Biochemist: How does a small protein grip a surface crowded with arginines and lysines, where charged groups that water already solvates well sit beside exposed hydrocarbon? Our target is an Anaerolineaceae protein containing a DNA-directed RNA polymerase subunit alpha C-terminal domain, and the binder is an 84-residue minibinder.

The target sequence is: MQARQEYVESQKAREQERTSPNRPIADLNLGTRPTEALEKAGLTTVGQVLEKLAEGEAALLAIEGFGRQSLINLKKRLRQLGYSLPSAAEEITV

The starting binder is: NKKLKIDDEELERKFEEEVEEQARLYMREFKLKISEREAARLMFGEFDMEDLVESFALEYYGETSEELLEKLRKLYEKYKKELQ

Folding the sequences together gives this model.
Amino acid sequence: MQARQEYVESQKAREQERTSPNRPIADLNLGTRPTEALEKAGLTTVGQVLEKLAEGEAALLAIEGFGRQSLINLKKRLRQLGYSLPSAAEEITV
Amino acid sequence: NKKLKIDDEELERKFEEEVEEQARLYMREFKLKISEREAARLMFGEFDMEDLVESFALEYYGETSEELLEKLRKLYEKYKKELQ
């Protein structure tokens, strides 16, 4: 009884911390150059990165210093933390 | 900070697994109908070594010590040559 409820609450709390839109992008462990490239583009939190990703991957790839390797790594780390991605994992094309 | 024990065999294995996973992700994300080896070759043509090794070090070791980065740079160069 109590252990089951604590497990569920613990998982929910961990998920909420991992998926906070206010989380700094440094937590994504992308490396210095990709992180600085995002910051120069005005993207300093995960929420801001997700909004940019929802506009389309091309918007991120246009950022100087942020290429395909950075995008793959970004999506991998976002999924590992439990974030929902707008185009790759949930998309059903018309 | 004191027991900086970097197991070279484990480090190489983890790095190899990371490269292979990145190649599979590259294929899927860009819908490339090519072998995993070819995907890795394309990735290494676009990759920046410092970005990859720093990202790996932070993710798996939580730090970017010079000793760790040097070992990862050597592994990067090794795998880049093997894919040639």

Structural biologist: All structures and outcomes here are computed predictions rather than measurements, so real binding may differ. At the start, binder helix 1 lies against the target's I72, K75 and K76. Helix 2 and the following loop meet the target's R68 and Q69, while helix 3 reaches its R77 and the stretch from N29 to P34.

Biochemist: What does L52→F do in binder helix 3?

Structural biologist: It is predicted to be beneficial, and this becomes the working design. Both side chains only graze the target's Q69, and the binder's Y26 and F30 lose some packing, so the contacts don't explain the gain.

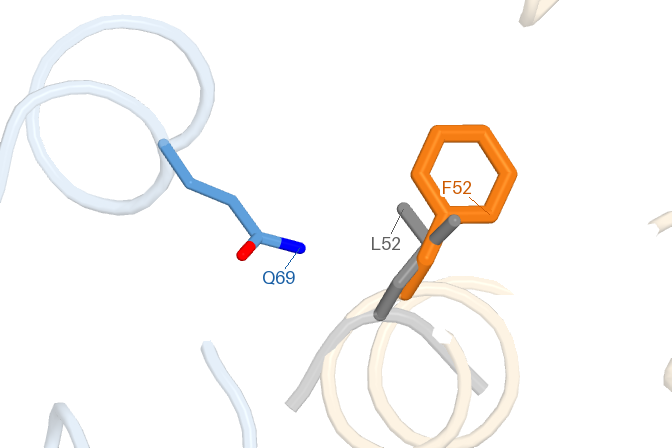
L52→F near target Q69, with the old side chain gray, the new one orange and target residues blue. Only one of the repeated predictions is pictured each time, with dashes for its possible hydrogen bonds; a bond that most other predictions lack is treated as absent in the text.

Biochemist: And E18→Q in helix 1?

Structural biologist: That is predicted to be harmful, so the glutamate stays. It forms salt bridges with the target's K76 and R77, whereas glutamine offers just a hydrogen bond to K76. The side chains are similar in size, which suggests that the charge matters.

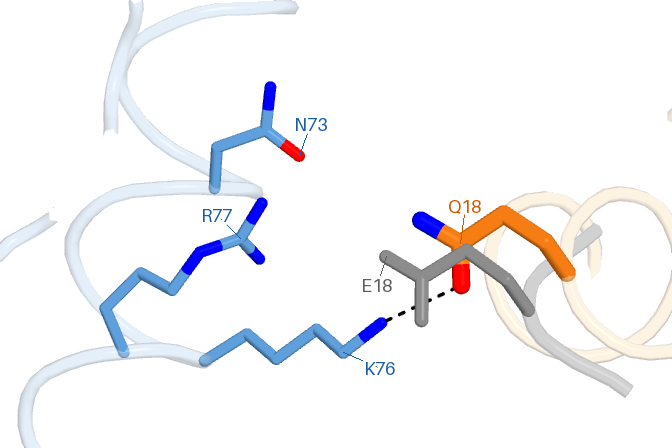
E18→Q with target N73, K76 and R77.

Biochemist: How does D51→G fare in helix 3?

Structural biologist: It is predicted to be strongly deleterious. Aspartate rests against the target's R33 and pairs with its charge, while glycine merely brushes the target's Q69. Losing that salt bridge is a likely cost, and glycine may also loosen the helix.

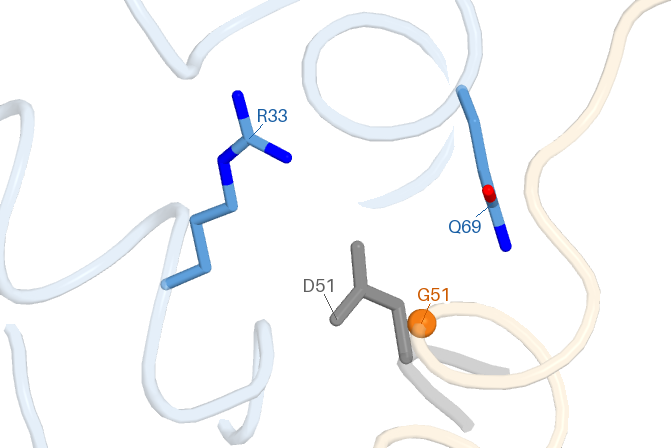
D51→G with target R33 and Q69.

Biochemist: What about F56→L, further along that helix?

Structural biologist: This substitution is predicted to be harmful. Phenylalanine only skims the target's R77, and leucine makes no lasting contact. Elsewhere, binder Y60 loses its hydrogen bond to target K76, so the ring may help position its neighbours.

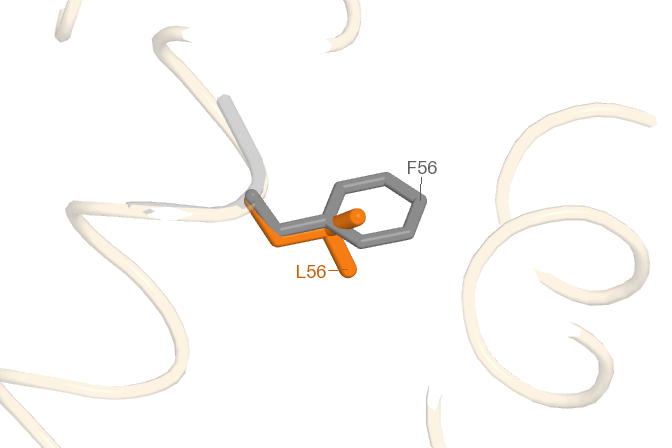
F56→L, with no target residue close enough to be drawn.

Biochemist: Suppose helix 3 carries E59→K?

Structural biologist: The charge reversal is predicted to be very harmful. Glutamate makes a salt bridge with the target's R77 and a hydrogen bond to its N29. With lysine, the binder cannot be placed reliably, plausibly because this basic patch repels another positive charge.

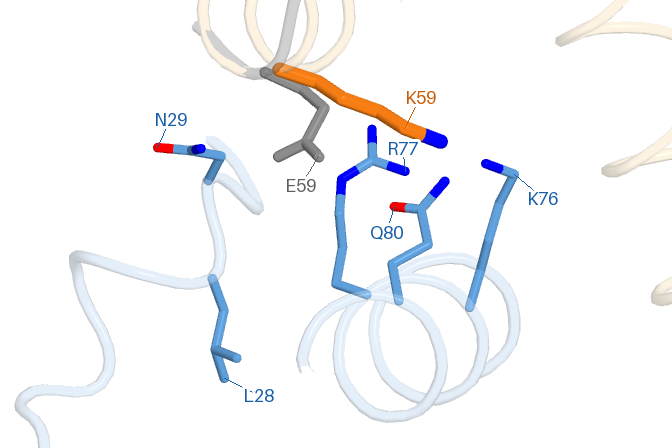
E59→K laid onto the earlier design's pose, with target L28, N29, K76, R77 and Q80.

Biochemist: And L58→Y, next door?

Structural biologist: That is predicted to be highly deleterious. Either residue lies against the target's N29, but with tyrosine, binder S55 loses its contacts with target L30 and N73, and binder E59 trades target N29 for K76 and Q80. The larger ring may shift how helix 3 sits.

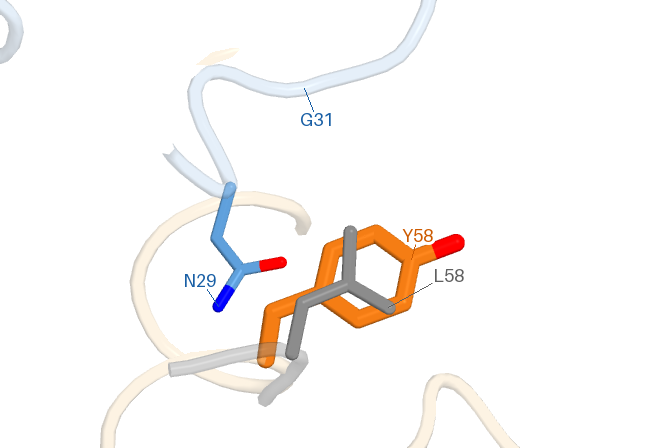
L58→Y with target N29 and G31.

Biochemist: What happens with E29→T in helix 1?

Structural biologist: It is predicted to be helpful, and joins L52→F in the working design. Glutamate pairs with the target's K75 but also sits near its negatively charged E57. Threonine hydrogen-bonds to K75 and nestles against the target's I72, probably relieving repulsion while keeping a polar link.

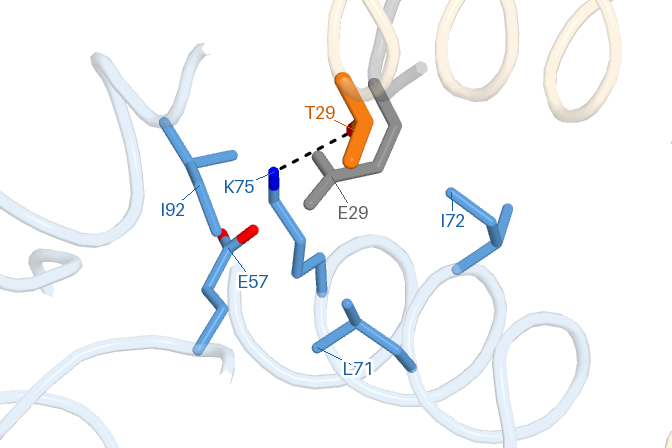
E29→T with target E57, L71, I72, K75 and I92.

Biochemist: How about Q22→Y/F56→Q, in helices 1 and 3?

Structural biologist: Together they are predicted to be neutral, and neither is carried forward. Tyrosine keeps glutamine's contacts with target I72 and N73 and also reaches K76 and R77, while binder Q56 gains a hydrogen bond to R77. Binder E18 loses its salt bridge to that arginine, however, so gains and losses may cancel.

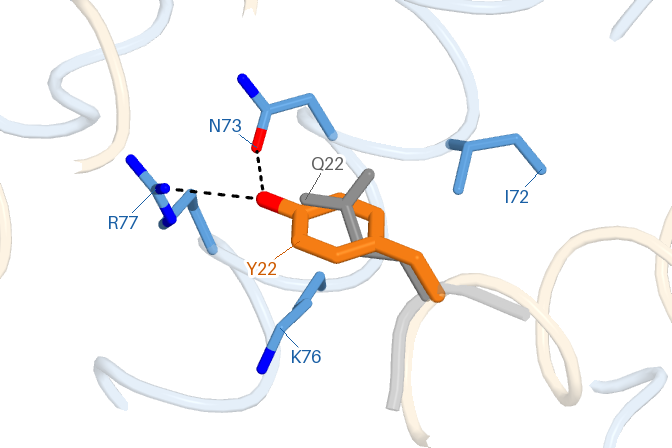
Q22→Y with target I72, N73, K76 and R77.

Biochemist: And F56→L alone, now that the binder has T29?

Structural biologist: Here too it is predicted to be deleterious. Both residues make only glancing contact with the target's R77, and binder E59 loses a hydrogen bond to target Q80. The effect again looks indirect.

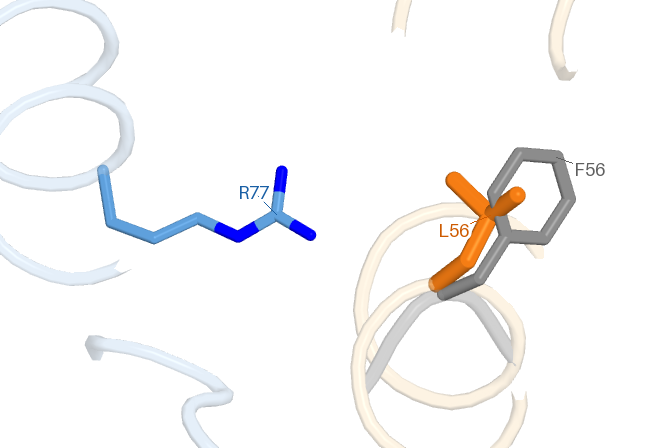
F56→L with target R77.

Biochemist: What comes of L25→K/E54→Q, in helices 1 and 3?

Structural biologist: The pair is predicted to be severely harmful, leaving no dependable binding arrangement. Leucine lies against the target's I72, K75 and K76, and glutamate hydrogen-bonds to the backbone and side chain of its T32. Adding a positive charge or removing a negative one could each hurt, and this design cannot separate them.

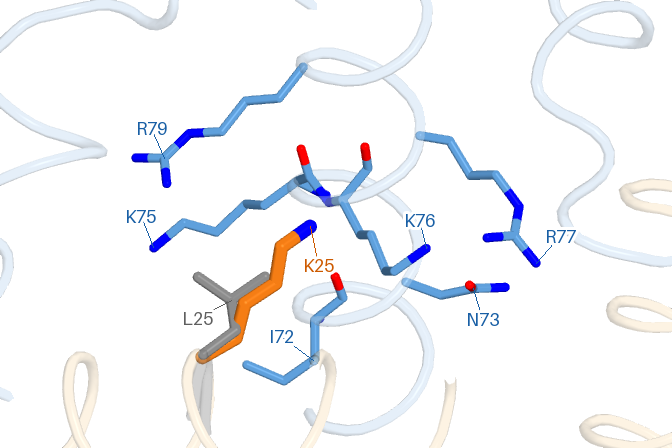
L25→K laid onto the earlier design's pose, with target I72, N73, K75, K76, R77 and R79.

Biochemist: And E18→D/F47→Q, in helix 1 and the loop?

Structural biologist: This design is predicted to be strongly deleterious. The shorter aspartate keeps the salt bridge to target K76 but loses the one to R77. Glutamine touches target Q69, as phenylalanine does, and adds a hydrogen bond, yet binder D48 loses its backbone hydrogen bond there. Either substitution could be responsible.

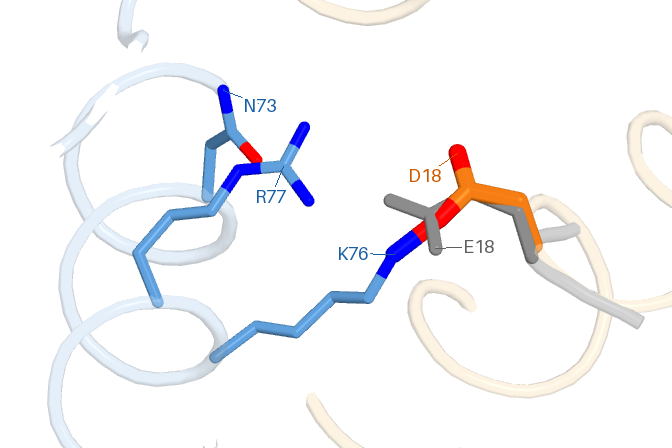
E18→D with target N73, K76 and R77.

Biochemist: What does F56→L/Y60→H do in helix 3?

Structural biologist: It is predicted to be very harmful. Tyrosine hydrogen-bonds to the target's K76, which histidine scarcely reaches, and leucine loses phenylalanine's faint contact with target R77. Since F56→L alone costs less, histidine probably adds to the damage.

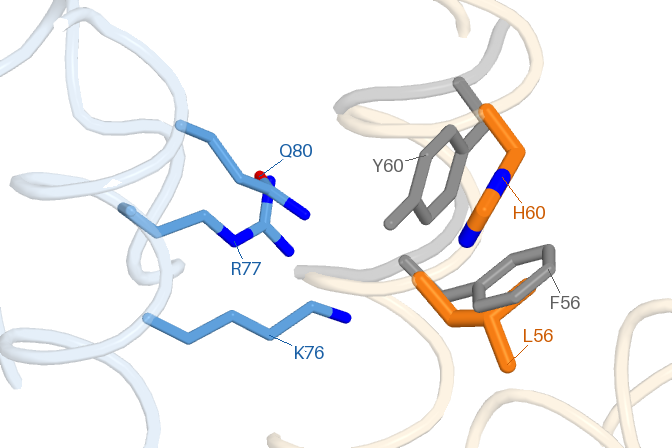
F56→L/Y60→H with target K76, R77 and Q80.

Biochemist: And S55→Q/E59→N, on the same helix?

Structural biologist: That combination is predicted to be deleterious. Serine hydrogen-bonds to the target's N29 backbone, N73 and R77, whereas glutamine only leans on L30 and N73. Asparagine replaces glutamate's salt bridge to target R77 with a hydrogen bond. Losing the serine network may matter, though neither substitution is isolated.

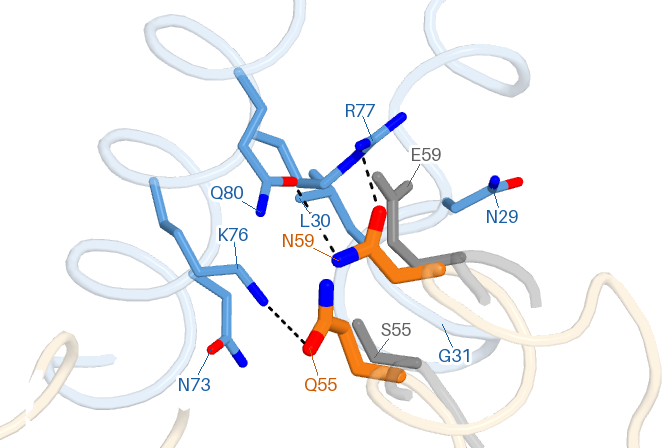
S55→Q/E59→N with target N29, L30, G31, N73, K76, R77 and Q80.

Biochemist: How does E54→P compare?

Structural biologist: Proline is predicted to be highly harmful, and the binder's placement becomes uncertain. Glutamate meets the target's G31 and T32 at the start of a helix, where exposed backbone NH groups suit a carboxylate. Proline cannot supply those hydrogen bonds and may also distort binder helix 3.

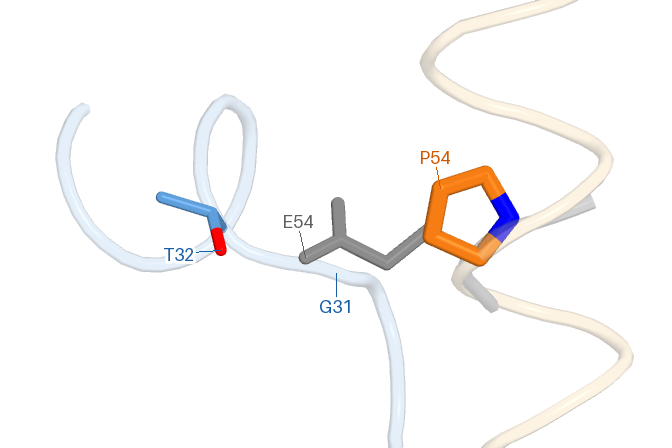
E54→P laid onto the earlier design's pose, with target G31 and T32.

Biochemist: What about E46→L in helix 2?

Structural biologist: It is predicted to be severely deleterious, with no trustworthy docking. Glutamate lies alongside the target's R68 and forms a salt bridge with it. Leucine offers only hydrocarbon, so the charge pairing appears important.

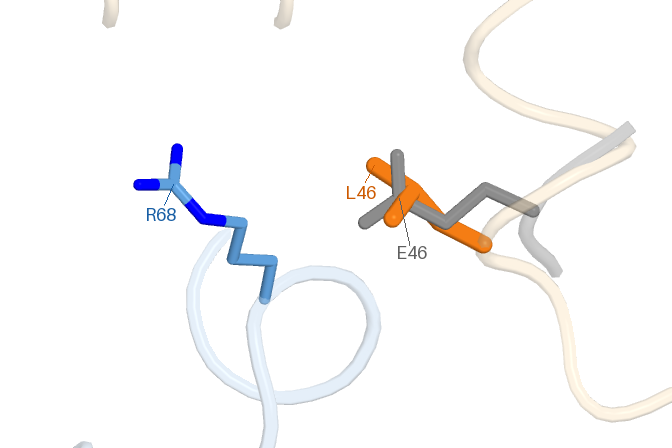
E46→L with target R68.

Biochemist: And D48→Q/E59→A, in the loop and helix 3?

Structural biologist: The pair is predicted to be beneficial, and both enter the working design. Glutamine keeps the backbone hydrogen bond to target Q69 but gives up the salt bridge to R33. Alanine still touches target R77, without glutamate's salt bridge or hydrogen bonds. These losses don't explain the improvement, and neither substitution can take the credit alone.

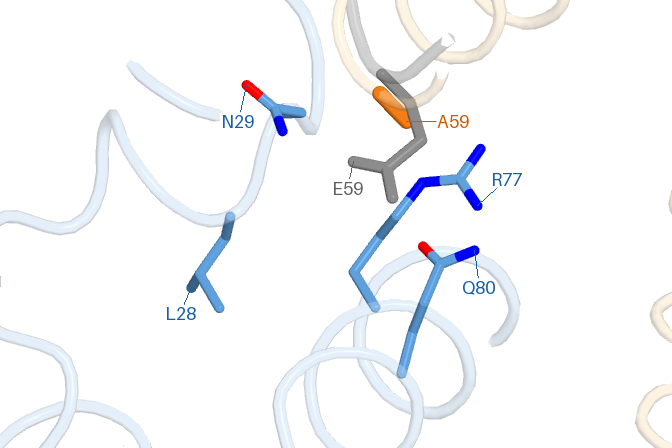
E59→A with target L28, N29, R77 and Q80.

Biochemist: What follows from Y26→K/Q48→R, in helix 1 and the loop?

Structural biologist: They are predicted to be very harmful, and the binder docks differently. Tyrosine's hydrogen bond to target R68 gives way to lysine contacts with target Y7, while arginine loses glutamine's backbone link to target Q69. Extra positive charge may disfavor the original arrangement.

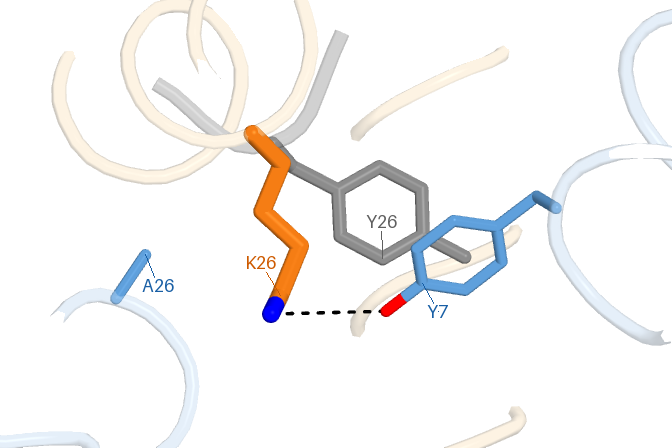
Y26→K with the old binder laid onto the new pose, showing target Y7 and A26.

Biochemist: And L25→V/S55→N, in helices 1 and 3?

Structural biologist: This design is predicted to be strongly deleterious, with no well-defined complex. In the working design, leucine touches the target's I72, K76 and E91, and serine holds its hydrogen-bond network. Valine may be too short, or asparagine too bulky, but their effects cannot be separated.

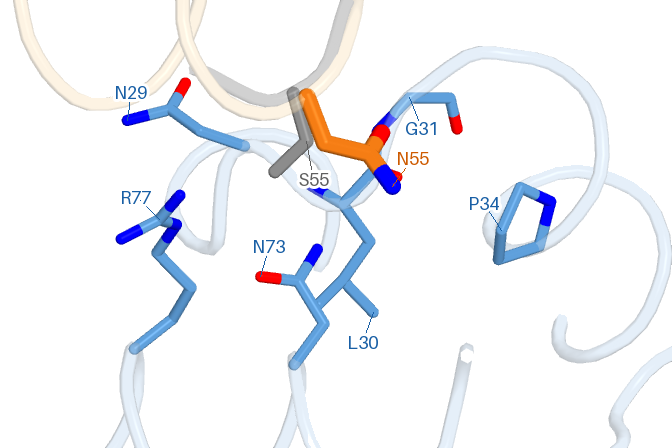
S55→N laid onto the earlier design's pose, with target N29, L30, G31, P34, N73 and R77.

Biochemist: Which design comes out best overall?

Structural biologist: The one carrying E29→T/D48→Q/L52→F/E59→A. It is predicted to be far better than the start, with a confidently modelled interface.

Its sequence is: NKKLKIDDEELERKFEEEVEEQARLYMRTFKLKISEREAARLMFGEFQMEDFVESFALAYYGETSEELLEKLRKLYEKYKKELQ

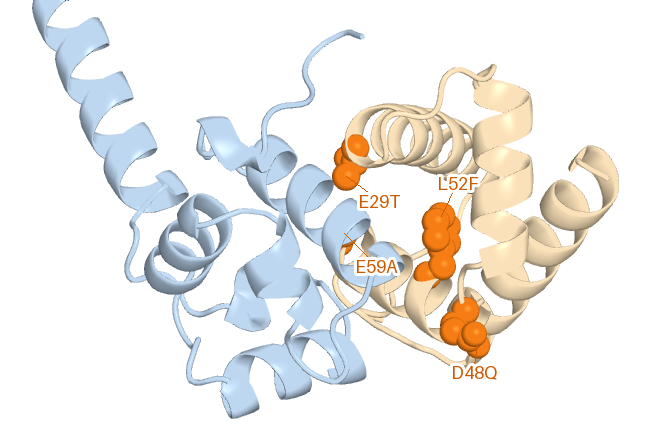
The whole final complex, with the target pale blue, the binder pale orange and side chains that differ from the start as orange spheres.

Biochemist: So what does this target want from a binder?

Structural biologist: The predictions favor carboxylates at particular places: binder E18 against target K76 and R77, binder E46 against R68, binder D51 against R33, and binder E54 at the target helix beginning with T32. They do not favor acid everywhere. Threonine does better at binder position 29, near the target's E57, and uncharged residues do better at binder positions 48 and 59, at least as glutamine and alanine together.

The favored design covers the target's I72 with the binder's hydrophobic L25 and F30, and makes hydrogen bonds through its small S55 and long Y60, although none of these is varied alone. On binder helix 3, the predictions also prefer phenylalanine to leucine at 52 and 56, despite little direct contact.

They argue against glycine at binder position 51, proline at 54 and a bulky tyrosine at 58, and against adding lysine or arginine opposite this already positive surface.